# Shaping a nanobody against the staphylococcal beta-lactamase repressor

A protein surface that mixes charge, exposed backbone and small hydrophobic patches poses an awkward chemical problem: a binder must cover the nonpolar parts while repaying the polar groups for the water it displaces. The site studied here, on the beta-lactamase repressor of Staphylococcus, was such a surface, assembled from helices, strands and loops. All structures and binding effects were computed rather than measured, and the predictions could be mistaken.

Target sequence: MTEKAPDISNAEWEIINVLWTQSPLSANHIIEQVQQSKAWNEKTIRTLITRLYKKGLLSREKQDGVYQYTPTVEEDYMKYEKTKTLVNQLYGGDVKSLVLNFVEQKELNEQDLQELHDLLEDLDK

Starting nanobody: QVQLVESGGGLVQAGGSLRLSCAASGFTGRIYVTYWYRQAPGKEREWVAAIHWNDGDTEYADSVKGRFTISRDNAKNTVYLQMNSLKPEDTAVYYCYVIQGRYYWGQGTQVTVSA

The two are predicted to dock like this:
């Protein structure tokens, strides 16, 4: 069986990022955190929370009559899966090509390149 | 080692019933949610039902509401899908899908509903 992650919209990703930083949170607390950086109304955020819950990406439990939400998936796992999907779609599964594209676009300065070089030497042991 | 094993599939006449089981083993923590999905020949995999372990909340696709029931047995770490009033359109491979930190899929069980 090929492992497949649920499709997560950019808007839904903003919600789950909040919960990876701090959880559990009520819907009201999630709204407060998201509104610090996004001009989204409360109804929009509640819709996104509900979609994530229905996708199984959030769990909830009542505490004092109010649902508290927690992510069901690990942040590192989801970031890796999203990155792997991108590499497969845009680079034919070739991770080197992704890295080389950032180098060609000058997204990595000399310090970045030195840190990568040092890391690769440590892994080669 | 994490394993999900579906069972209970088979051939059944339209109007009949089947009960699918999804037995989970090797999980070291709380399972948050279990889904049933199905995939008919030539179609994309589609969601059928969900049960959330924390509060027992259940949800169903419109196409199966009133006919299918998802339930769980905590002691056996097993989720069931009771399928009643089966239609030929329900013919598919049925998969269980578990989220616990990561995504886990079973290998599937075939359900065939004859006219």
């Amino acid at each position: 069986m090929t492992e497949k992650a649920p499709d997560i919209s950019n808007a839904e990703w903003e919600i789950i990022n909040v919960l990876w930083t701090q959880s559990p949170l009520s819907a009201n607390h999630i709204i407060e955190q998201v509104q610090q950086s996004k001009a989204w109304n409360e109804k929009t955020i509640r819709t996104l929370i509900t979609r994530l819950y229905k996708k199984g990406l959030l769990s909830r439990e009542k505490q004092d009559g109010v649902y508290q939400y927690t992510p069901t998936v690990e942040e590192d796992y989801m970031k890796y899966e999203k990155t792997k999907t991108l590499v497969n779609q845009l680079y034919g599964g070739d991770v080197k090509s992704l890295v080389l594209n950032f180098v060609e676009q000058k997204e990595l300065n000399e310090q970045d390149l030195q840190e990568l070089h040092d890391l690769l030497e440590d892994l080669d042991k | 080692q994490v394993q999900l094993v579906e069972s209970g599939g088979g051939l059944v006449q339209a109007g009949g019933s089947l009960r699918l089981s999804c037995a989970a083993s090797g999980f070291t923590g709380r399972i948050y949610v279990t889904y049933w999905y199905r995939q008919a020949p030539g179609k994309e995999r589609e969601w059928v039902a969900a049960i959330h372990w924390n509060d027992g909340d259940t949800e169903y696709a419109d196409s199966v509401k009133g006919r299918f029931t998802i339930s769980r047995d905590n002691a056996k770490n097993t989720v069931y899908l009771q399928m009643n009033s089966l239609k030929p359109e329900d013919t598919a491979v049925y998969y269980c899908y578990v989220i616990q930190g990561r995504y886990y899929w079973g290998q599937g069980t075939q359900v065939t509903v004859s006219a």

Residues are numbered sequentially along each chain, without an antibody numbering scheme. Each step mutated the nanobody and was compared with the baseline, the best design up to that point.

## Tyrosine 32 to arginine, histidine 52 to serine, aspartate 55 to glycine

These mutations probably left the nanobody binding far less tightly, and no reliable complex was obtained. In the baseline, Tyr32 of CDR1 lay against target Ser59 and Thr72, while in CDR2 His52 touched target Tyr53 and Asp55 formed a salt bridge with target Arg60. Removing two rings and a charge pair together may have cost too much support.

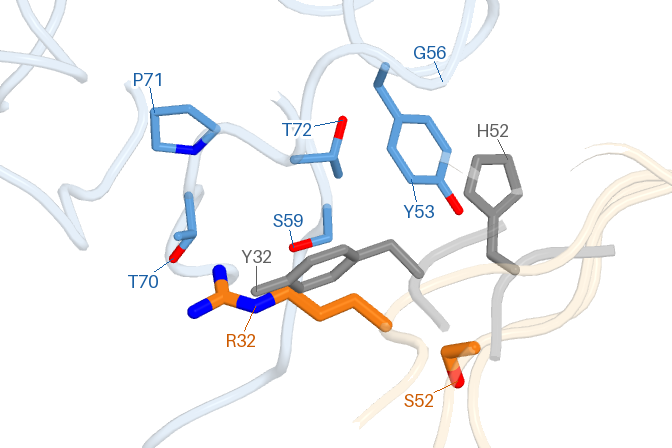
Tyrosine 32 to arginine and histidine 52 to serine near target Tyr53, Ser59 and Thr72, with old side chains gray, new ones orange and target residues blue. Each close-up shows one of several predicted models, with close polar atoms joined by dashes; the text goes by what most predictions agree on, which may be fewer bonds.

## Aspartate 55 to asparagine, glycine 101 to valine, tyrosine 103 to tryptophan

This variant's predicted binding fell far short of the baseline, with no dependable pose. In CDR3, Gly101 had made backbone-to-backbone hydrogen bonds with target Thr72 and Glu74. Tyr103 had rested among target Ala5, Pro6, Leu57, Val73, Tyr77 and Met78, its backbone hydrogen-bonded to Tyr77. Added bulk may have crowded this region, while asparagine gave up the charge facing target Arg60.

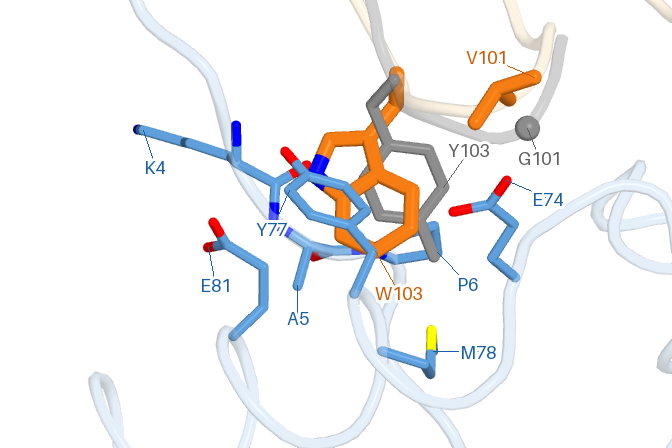
Tyrosine 103 to tryptophan and glycine 101 to valine beside target Pro6, Glu74 and Tyr77.

## Glycine 101 to tyrosine, arginine 102 to glycine, tyrosine 103 to leucine

For predicted binding, this combination was highly detrimental, and the complex could not be modelled with confidence. It removed the Arg102 side chain that had lain against target Tyr77, shrank residue 103 and put a large ring where the two backbones met. Any of these could have contributed.

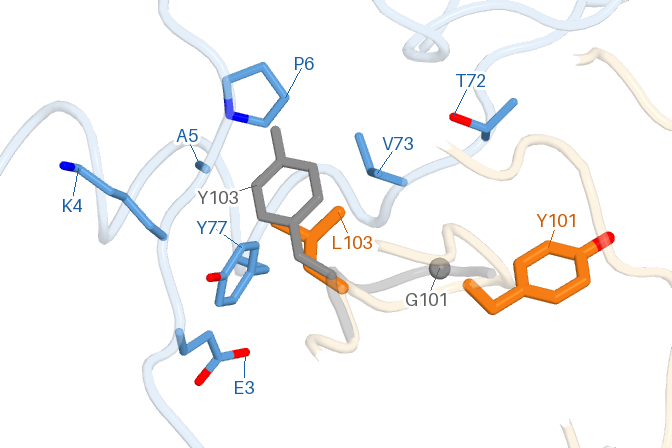
Tyrosine 103 to leucine and glycine 101 to tyrosine near target Pro6, Thr72 and Tyr77.

## Glycine 101 to proline, arginine 102 to serine, tyrosine 103 to phenylalanine

The nanobody probably bound far more weakly with these mutations, again lacking a credible pose. Phenylalanine preserved the ring at 103, but serine shortened the side chain facing target Tyr77. Proline, which restricts the backbone and has no amide hydrogen, may have disrupted the pairing with target Thr72 and Glu74.

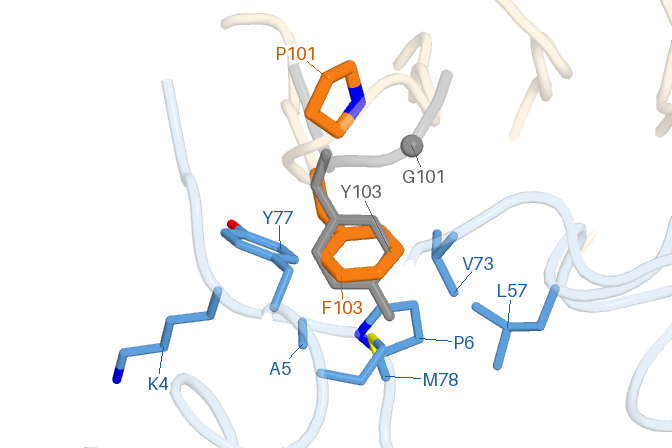
Tyrosine 103 to phenylalanine and glycine 101 to proline near target Pro6, Val73 and Tyr77.

## Tyrosine 35 to phenylalanine

This variant outperformed the baseline in predicted binding and replaced it. Tyr35 of CDR1 had hydrogen-bonded to the backbone of target Lys54, Lys55 and Gly56. Phenylalanine lost those bonds but still covered Lys55 and Gly56, and framework Trp105 gained a contact with target Glu3. The hydroxyl may not have repaid the cost of shedding its water, leaving the ring as the useful part.

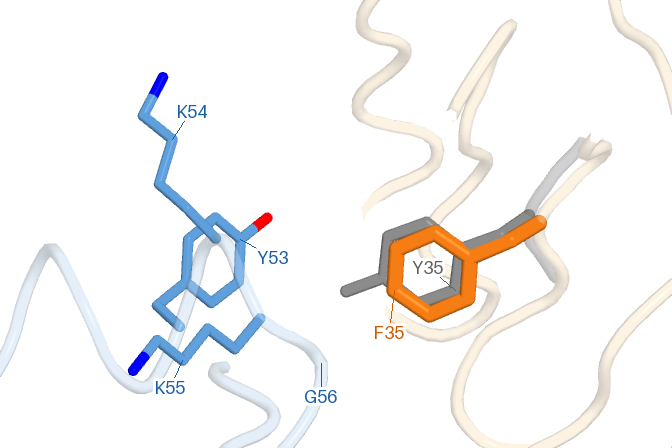
Tyrosine 35 to phenylalanine beside target Lys54, Lys55 and Gly56.

## Aspartate 57 to phenylalanine, arginine 102 to histidine, tyrosine 103 to serine

These mutations were about neutral for predicted binding and were not retained. Asp57 of CDR2 had formed a hydrogen bond with target Tyr53 and a salt bridge with Arg60, whereas phenylalanine leaned on Tyr53 and Lys54. His102 stayed against target Tyr77 and replaced arginine's salt bridge to Glu74 with a hydrogen bond. Ser103 surrendered most of tyrosine's packing but hydrogen-bonded to target Tyr77 through both backbone and side chain. The large ring was evidently dispensable in this combination.

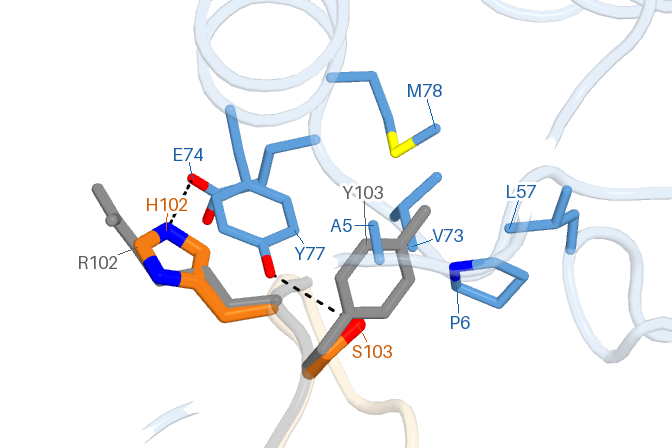
Tyrosine 103 to serine and arginine 102 to histidine near target Pro6, Glu74 and Tyr77.

## Arginine 102 to asparagine

This mutation probably weakened binding, and the baseline stood. Asparagine still touched target Tyr77 but lost the salt bridge to Glu74, and a new contact between nanobody Asn54 and target Glu61 did not compensate. The short, neutral amide apparently could not engage the Glu74 carboxylate as arginine and histidine had.

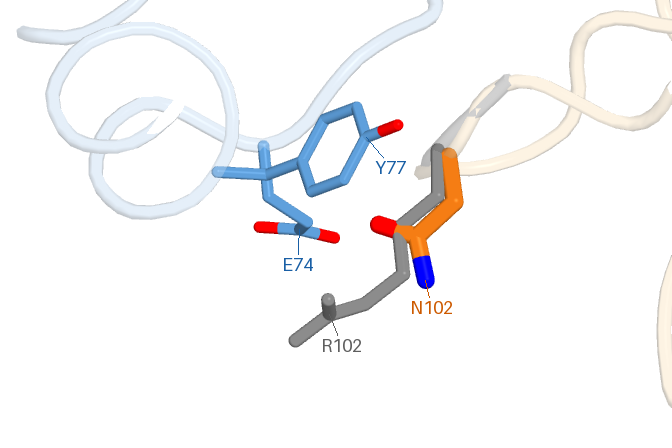
Arginine 102 to asparagine beside target Glu74 and Tyr77.

## Aspartate 57 to phenylalanine, glutamate 59 to proline, arginine 102 to histidine

Predicted binding paralleled the baseline, which was kept. Phe57 traded polar bonds for packing on target Tyr53, and His102 again hydrogen-bonded to target Glu74. In CDR2, Glu59 had formed a salt bridge with target Lys54, but proline made no lasting contact, and nanobody Tyr103 also lost touch with target Met78. The Lys54 bridge thus seemed expendable here, perhaps because water competes well for such charges.

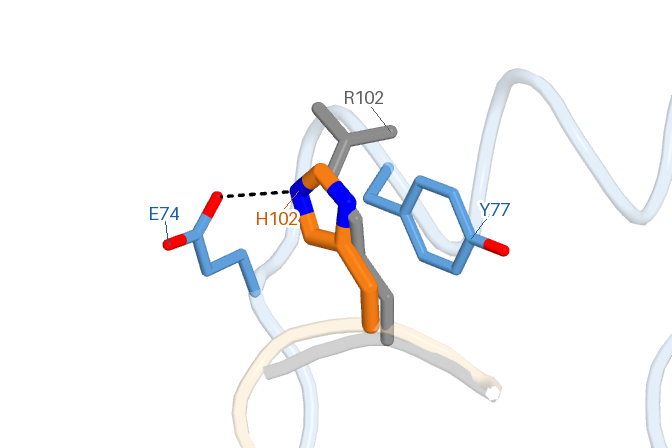
Arginine 102 to histidine beside target Glu74 and Tyr77.

## Histidine 52 to tyrosine

The mutation was essentially neutral for modelled binding and was not adopted. Tyrosine kept the contact with target Tyr53 and reached Lys54, packing against it and hydrogen-bonding to its backbone. Nanobody Asn54 also met target Glu61, but Asp57 lost its hydrogen bond to target Tyr53. The gains and the loss may have cancelled.

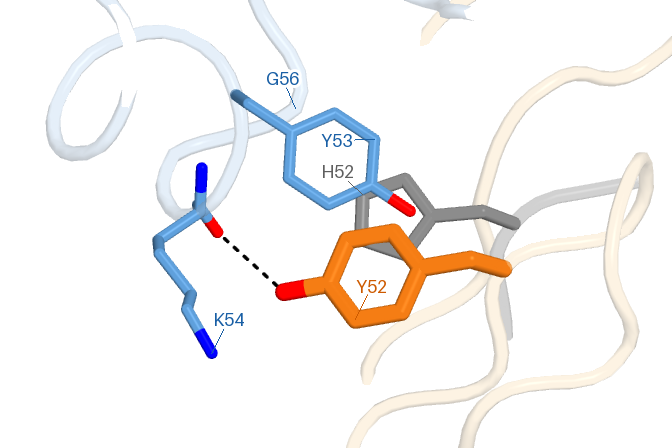
Histidine 52 to tyrosine near target Tyr53, Lys54 and Gly56.

## Asparagine 54 to valine, aspartate 57 to phenylalanine, tyrosine 103 to serine

These mutations probably tightened binding, and all three entered the baseline. Asn54 of CDR2 had only grazed the target strand from Ser59 to Glu61, whereas valine settled against Glu61. Phe57 exchanged its polar bonds for packing on target Tyr53, which nanobody Asp55 now touched too. Ser103 again gave up broad packing and hydrogen-bonded to target Tyr77. Phe57 and Ser103 had appeared earlier without net benefit, pointing to valine's nonpolar contact, although that earlier variant also carried His102 and valine was never tested alone.

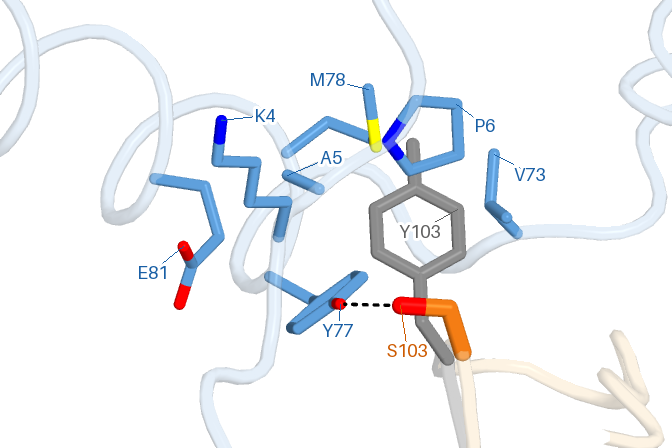
Tyrosine 103 to serine near target Ala5, Pro6, Tyr77 and Met78.

## Valine 33 to glycine, histidine 52 to phenylalanine, tyrosine 97 to phenylalanine

This variant greatly underperformed the baseline in predicted binding and yielded no trustworthy pose. Val33 of CDR1 had covered target Gly56, His52 had met target Tyr53, and Tyr97 of CDR3 had merely brushed target Lys4 and Pro6. Since position 52 had accepted tyrosine, a gap left by removing the valine side chain was a plausible but unproven cause.

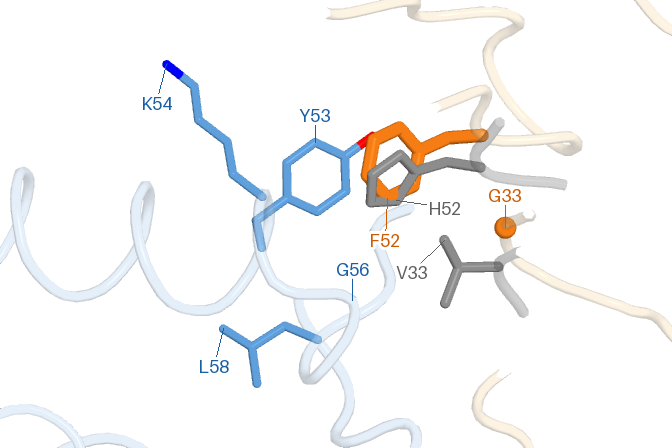
Histidine 52 to phenylalanine and valine 33 to glycine near target Tyr53 and Gly56.

## Phenylalanine 57 to threonine, glutamine 100 to alanine, serine 103 to arginine

For predicted binding, this set was beneficial, and it became the baseline. Arg103 kept the backbone hydrogen bond to target Tyr77, packed against Ala5 and Met78, and hydrogen-bonded to the backbone of Pro6. Its long aliphatic stem and polar tip seemed suited to a hydrophobic patch edged by exposed backbone, though its effect was not isolated.

Thr57 largely withdrew from target Tyr53, and Ala100 in CDR3, like glutamine, scarcely reached target Thr72. Elsewhere, Val54 gained contact with target Ser59, Arg102 regained its salt bridge to target Glu74, and Glu59 lost its bridge to target Lys54.

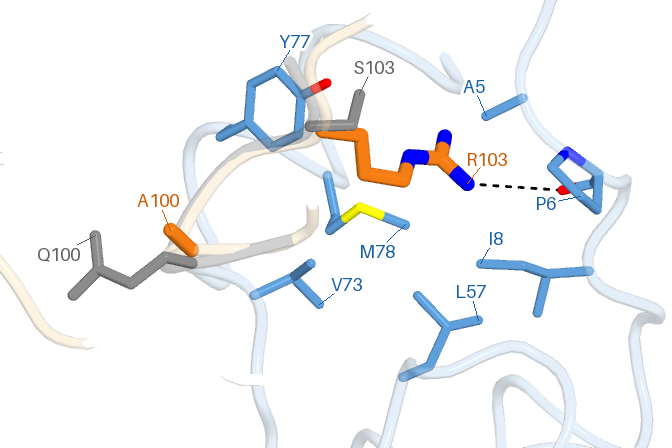
Serine 103 to arginine and glutamine 100 to alanine near target Ala5, Pro6, Tyr77 and Met78.

## Threonine 57 to phenylalanine, arginine 102 to histidine, arginine 103 to serine

The nanobody probably bound about as tightly as before, so the baseline was unchanged. Ser103 lost arginine's contacts with target Ala5, Pro6 and Met78, bonding only to Tyr77, and His102 hydrogen-bonded to target Glu74. Phe57 returned to target Tyr53, and Glu59 recovered its bridge to target Lys54. Gains in CDR2 may have offset losses in CDR3, which cautioned against crediting Arg103 alone for the preceding improvement.

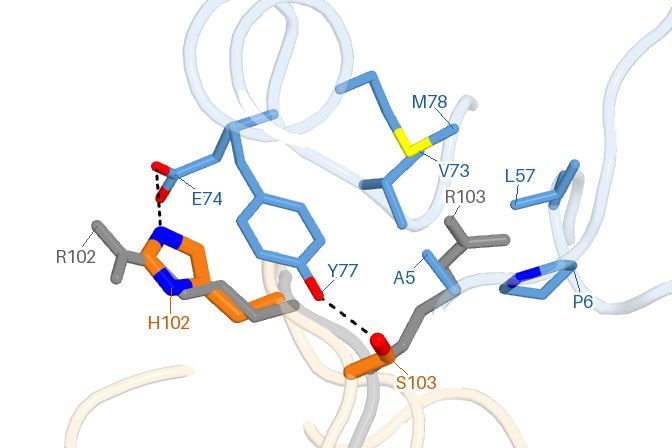
Arginine 103 to serine and arginine 102 to histidine near target Pro6, Glu74 and Tyr77.

## Phenylalanine 35 to tyrosine, glutamate 59 to arginine, glycine 101 to serine

Predicted binding dropped far below the baseline, and no convincing complex emerged. Tyrosine restored the less favored hydroxyl near target Lys55 and Gly56, arginine put a positive charge by target Lys54, and serine added a side chain where the backbones paired. Every variant that replaced Gly101 had lost its pose, although each carried other mutations.

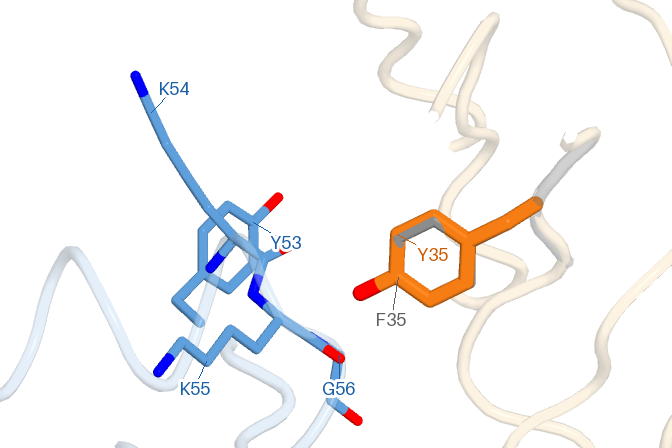
Phenylalanine 35 to tyrosine, overlaid on the baseline pose, beside target Lys54, Lys55 and Gly56.

## Tyrosine 32 to asparagine, valine 54 to glutamate, isoleucine 99 to aspartate

These mutations were strongly detrimental to predicted binding and left the pose unresolved. All three residues had provided packing: Tyr32 on target Ser59 and Thr72, Val54 on target Ser59 and Glu61, and Ile99 of CDR3 on target Gly56 and Thr72. Polar replacements may have been costly to bury, and the new glutamate may have repelled target Glu61.

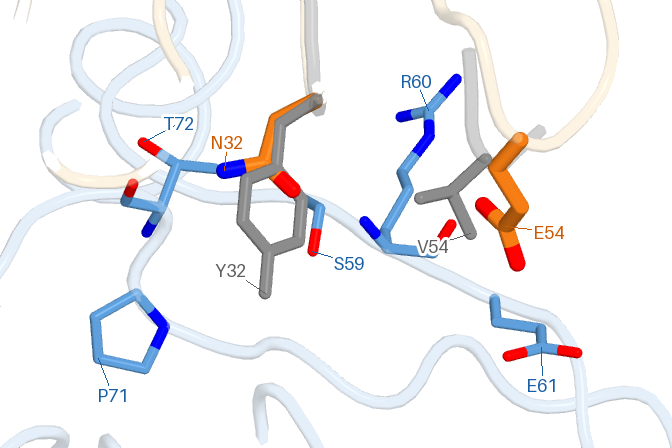
Valine 54 to glutamate and tyrosine 32 to asparagine, overlaid on the baseline pose, near target Ser59, Glu61 and Thr72.

## Arginine 102 to histidine

This mutation probably left binding about as tight and was not kept. Histidine stayed against target Tyr77 and exchanged the Glu74 salt bridge for a hydrogen bond. Considered alongside the asparagine variant, this suggested that reaching Glu74 mattered more than carrying a full positive charge.

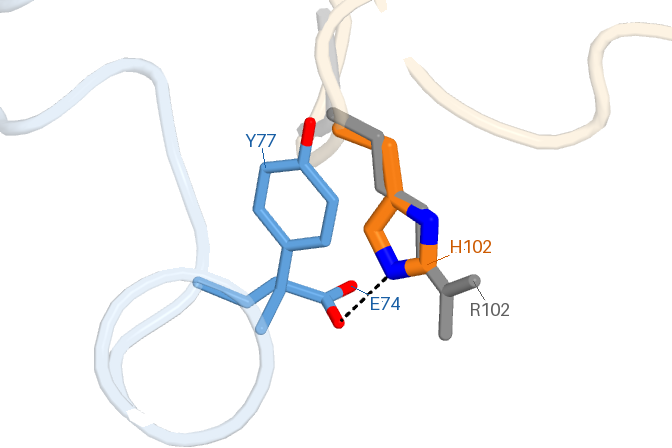
Arginine 102 to histidine beside target Glu74 and Tyr77.

## The resulting design and the preferences of the site

The best design overall carried tyrosine 35 to phenylalanine, asparagine 54 to valine, aspartate 57 to threonine, glutamine 100 to alanine and tyrosine 103 to arginine. Its interface was modelled with confidence, and its predicted binding far exceeded that of the starting nanobody.

Final nanobody: QVQLVESGGGLVQAGGSLRLSCAASGFTGRIYVTFWYRQAPGKEREWVAAIHWVDGTTEYADSVKGRFTISRDNAKNTVYLQMNSLKPEDTAVYYCYVIAGRRYWGQGTQVTVSA

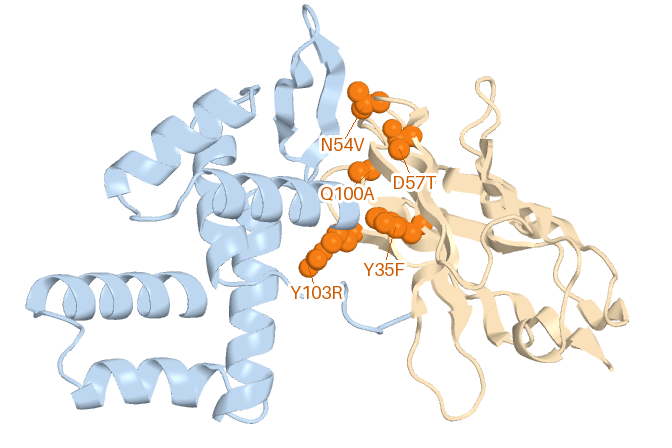
The final complex, with the target pale blue, the nanobody pale orange and side chains that differ from the start shown as orange spheres.

The predictions favored a largely nonpolar cover over target Lys55, Gly56, Ser59, Glu61 and Thr72, supplied by nanobody Tyr32, Val33, Phe35, Val54 and Ile99. Around it, they favored a ring at 52 against target Tyr53, Asp55 opposite target Arg60, glycine at 101 for backbone pairing, and arginine or histidine at 102 to engage target Glu74 and Tyr77. Position 103 accepted tyrosine, serine or arginine, each keeping the backbone bond to target Tyr77, and position 57 was similarly permissive.

Single mutations argued against the hydroxyl at 35 and asparagine at 102. With less certainty, because the evidence came from combined mutations, the predictions also argued against replacing Gly101, removing the side chain at 33 or 55, and introducing polar or charged residues into the nonpolar cover.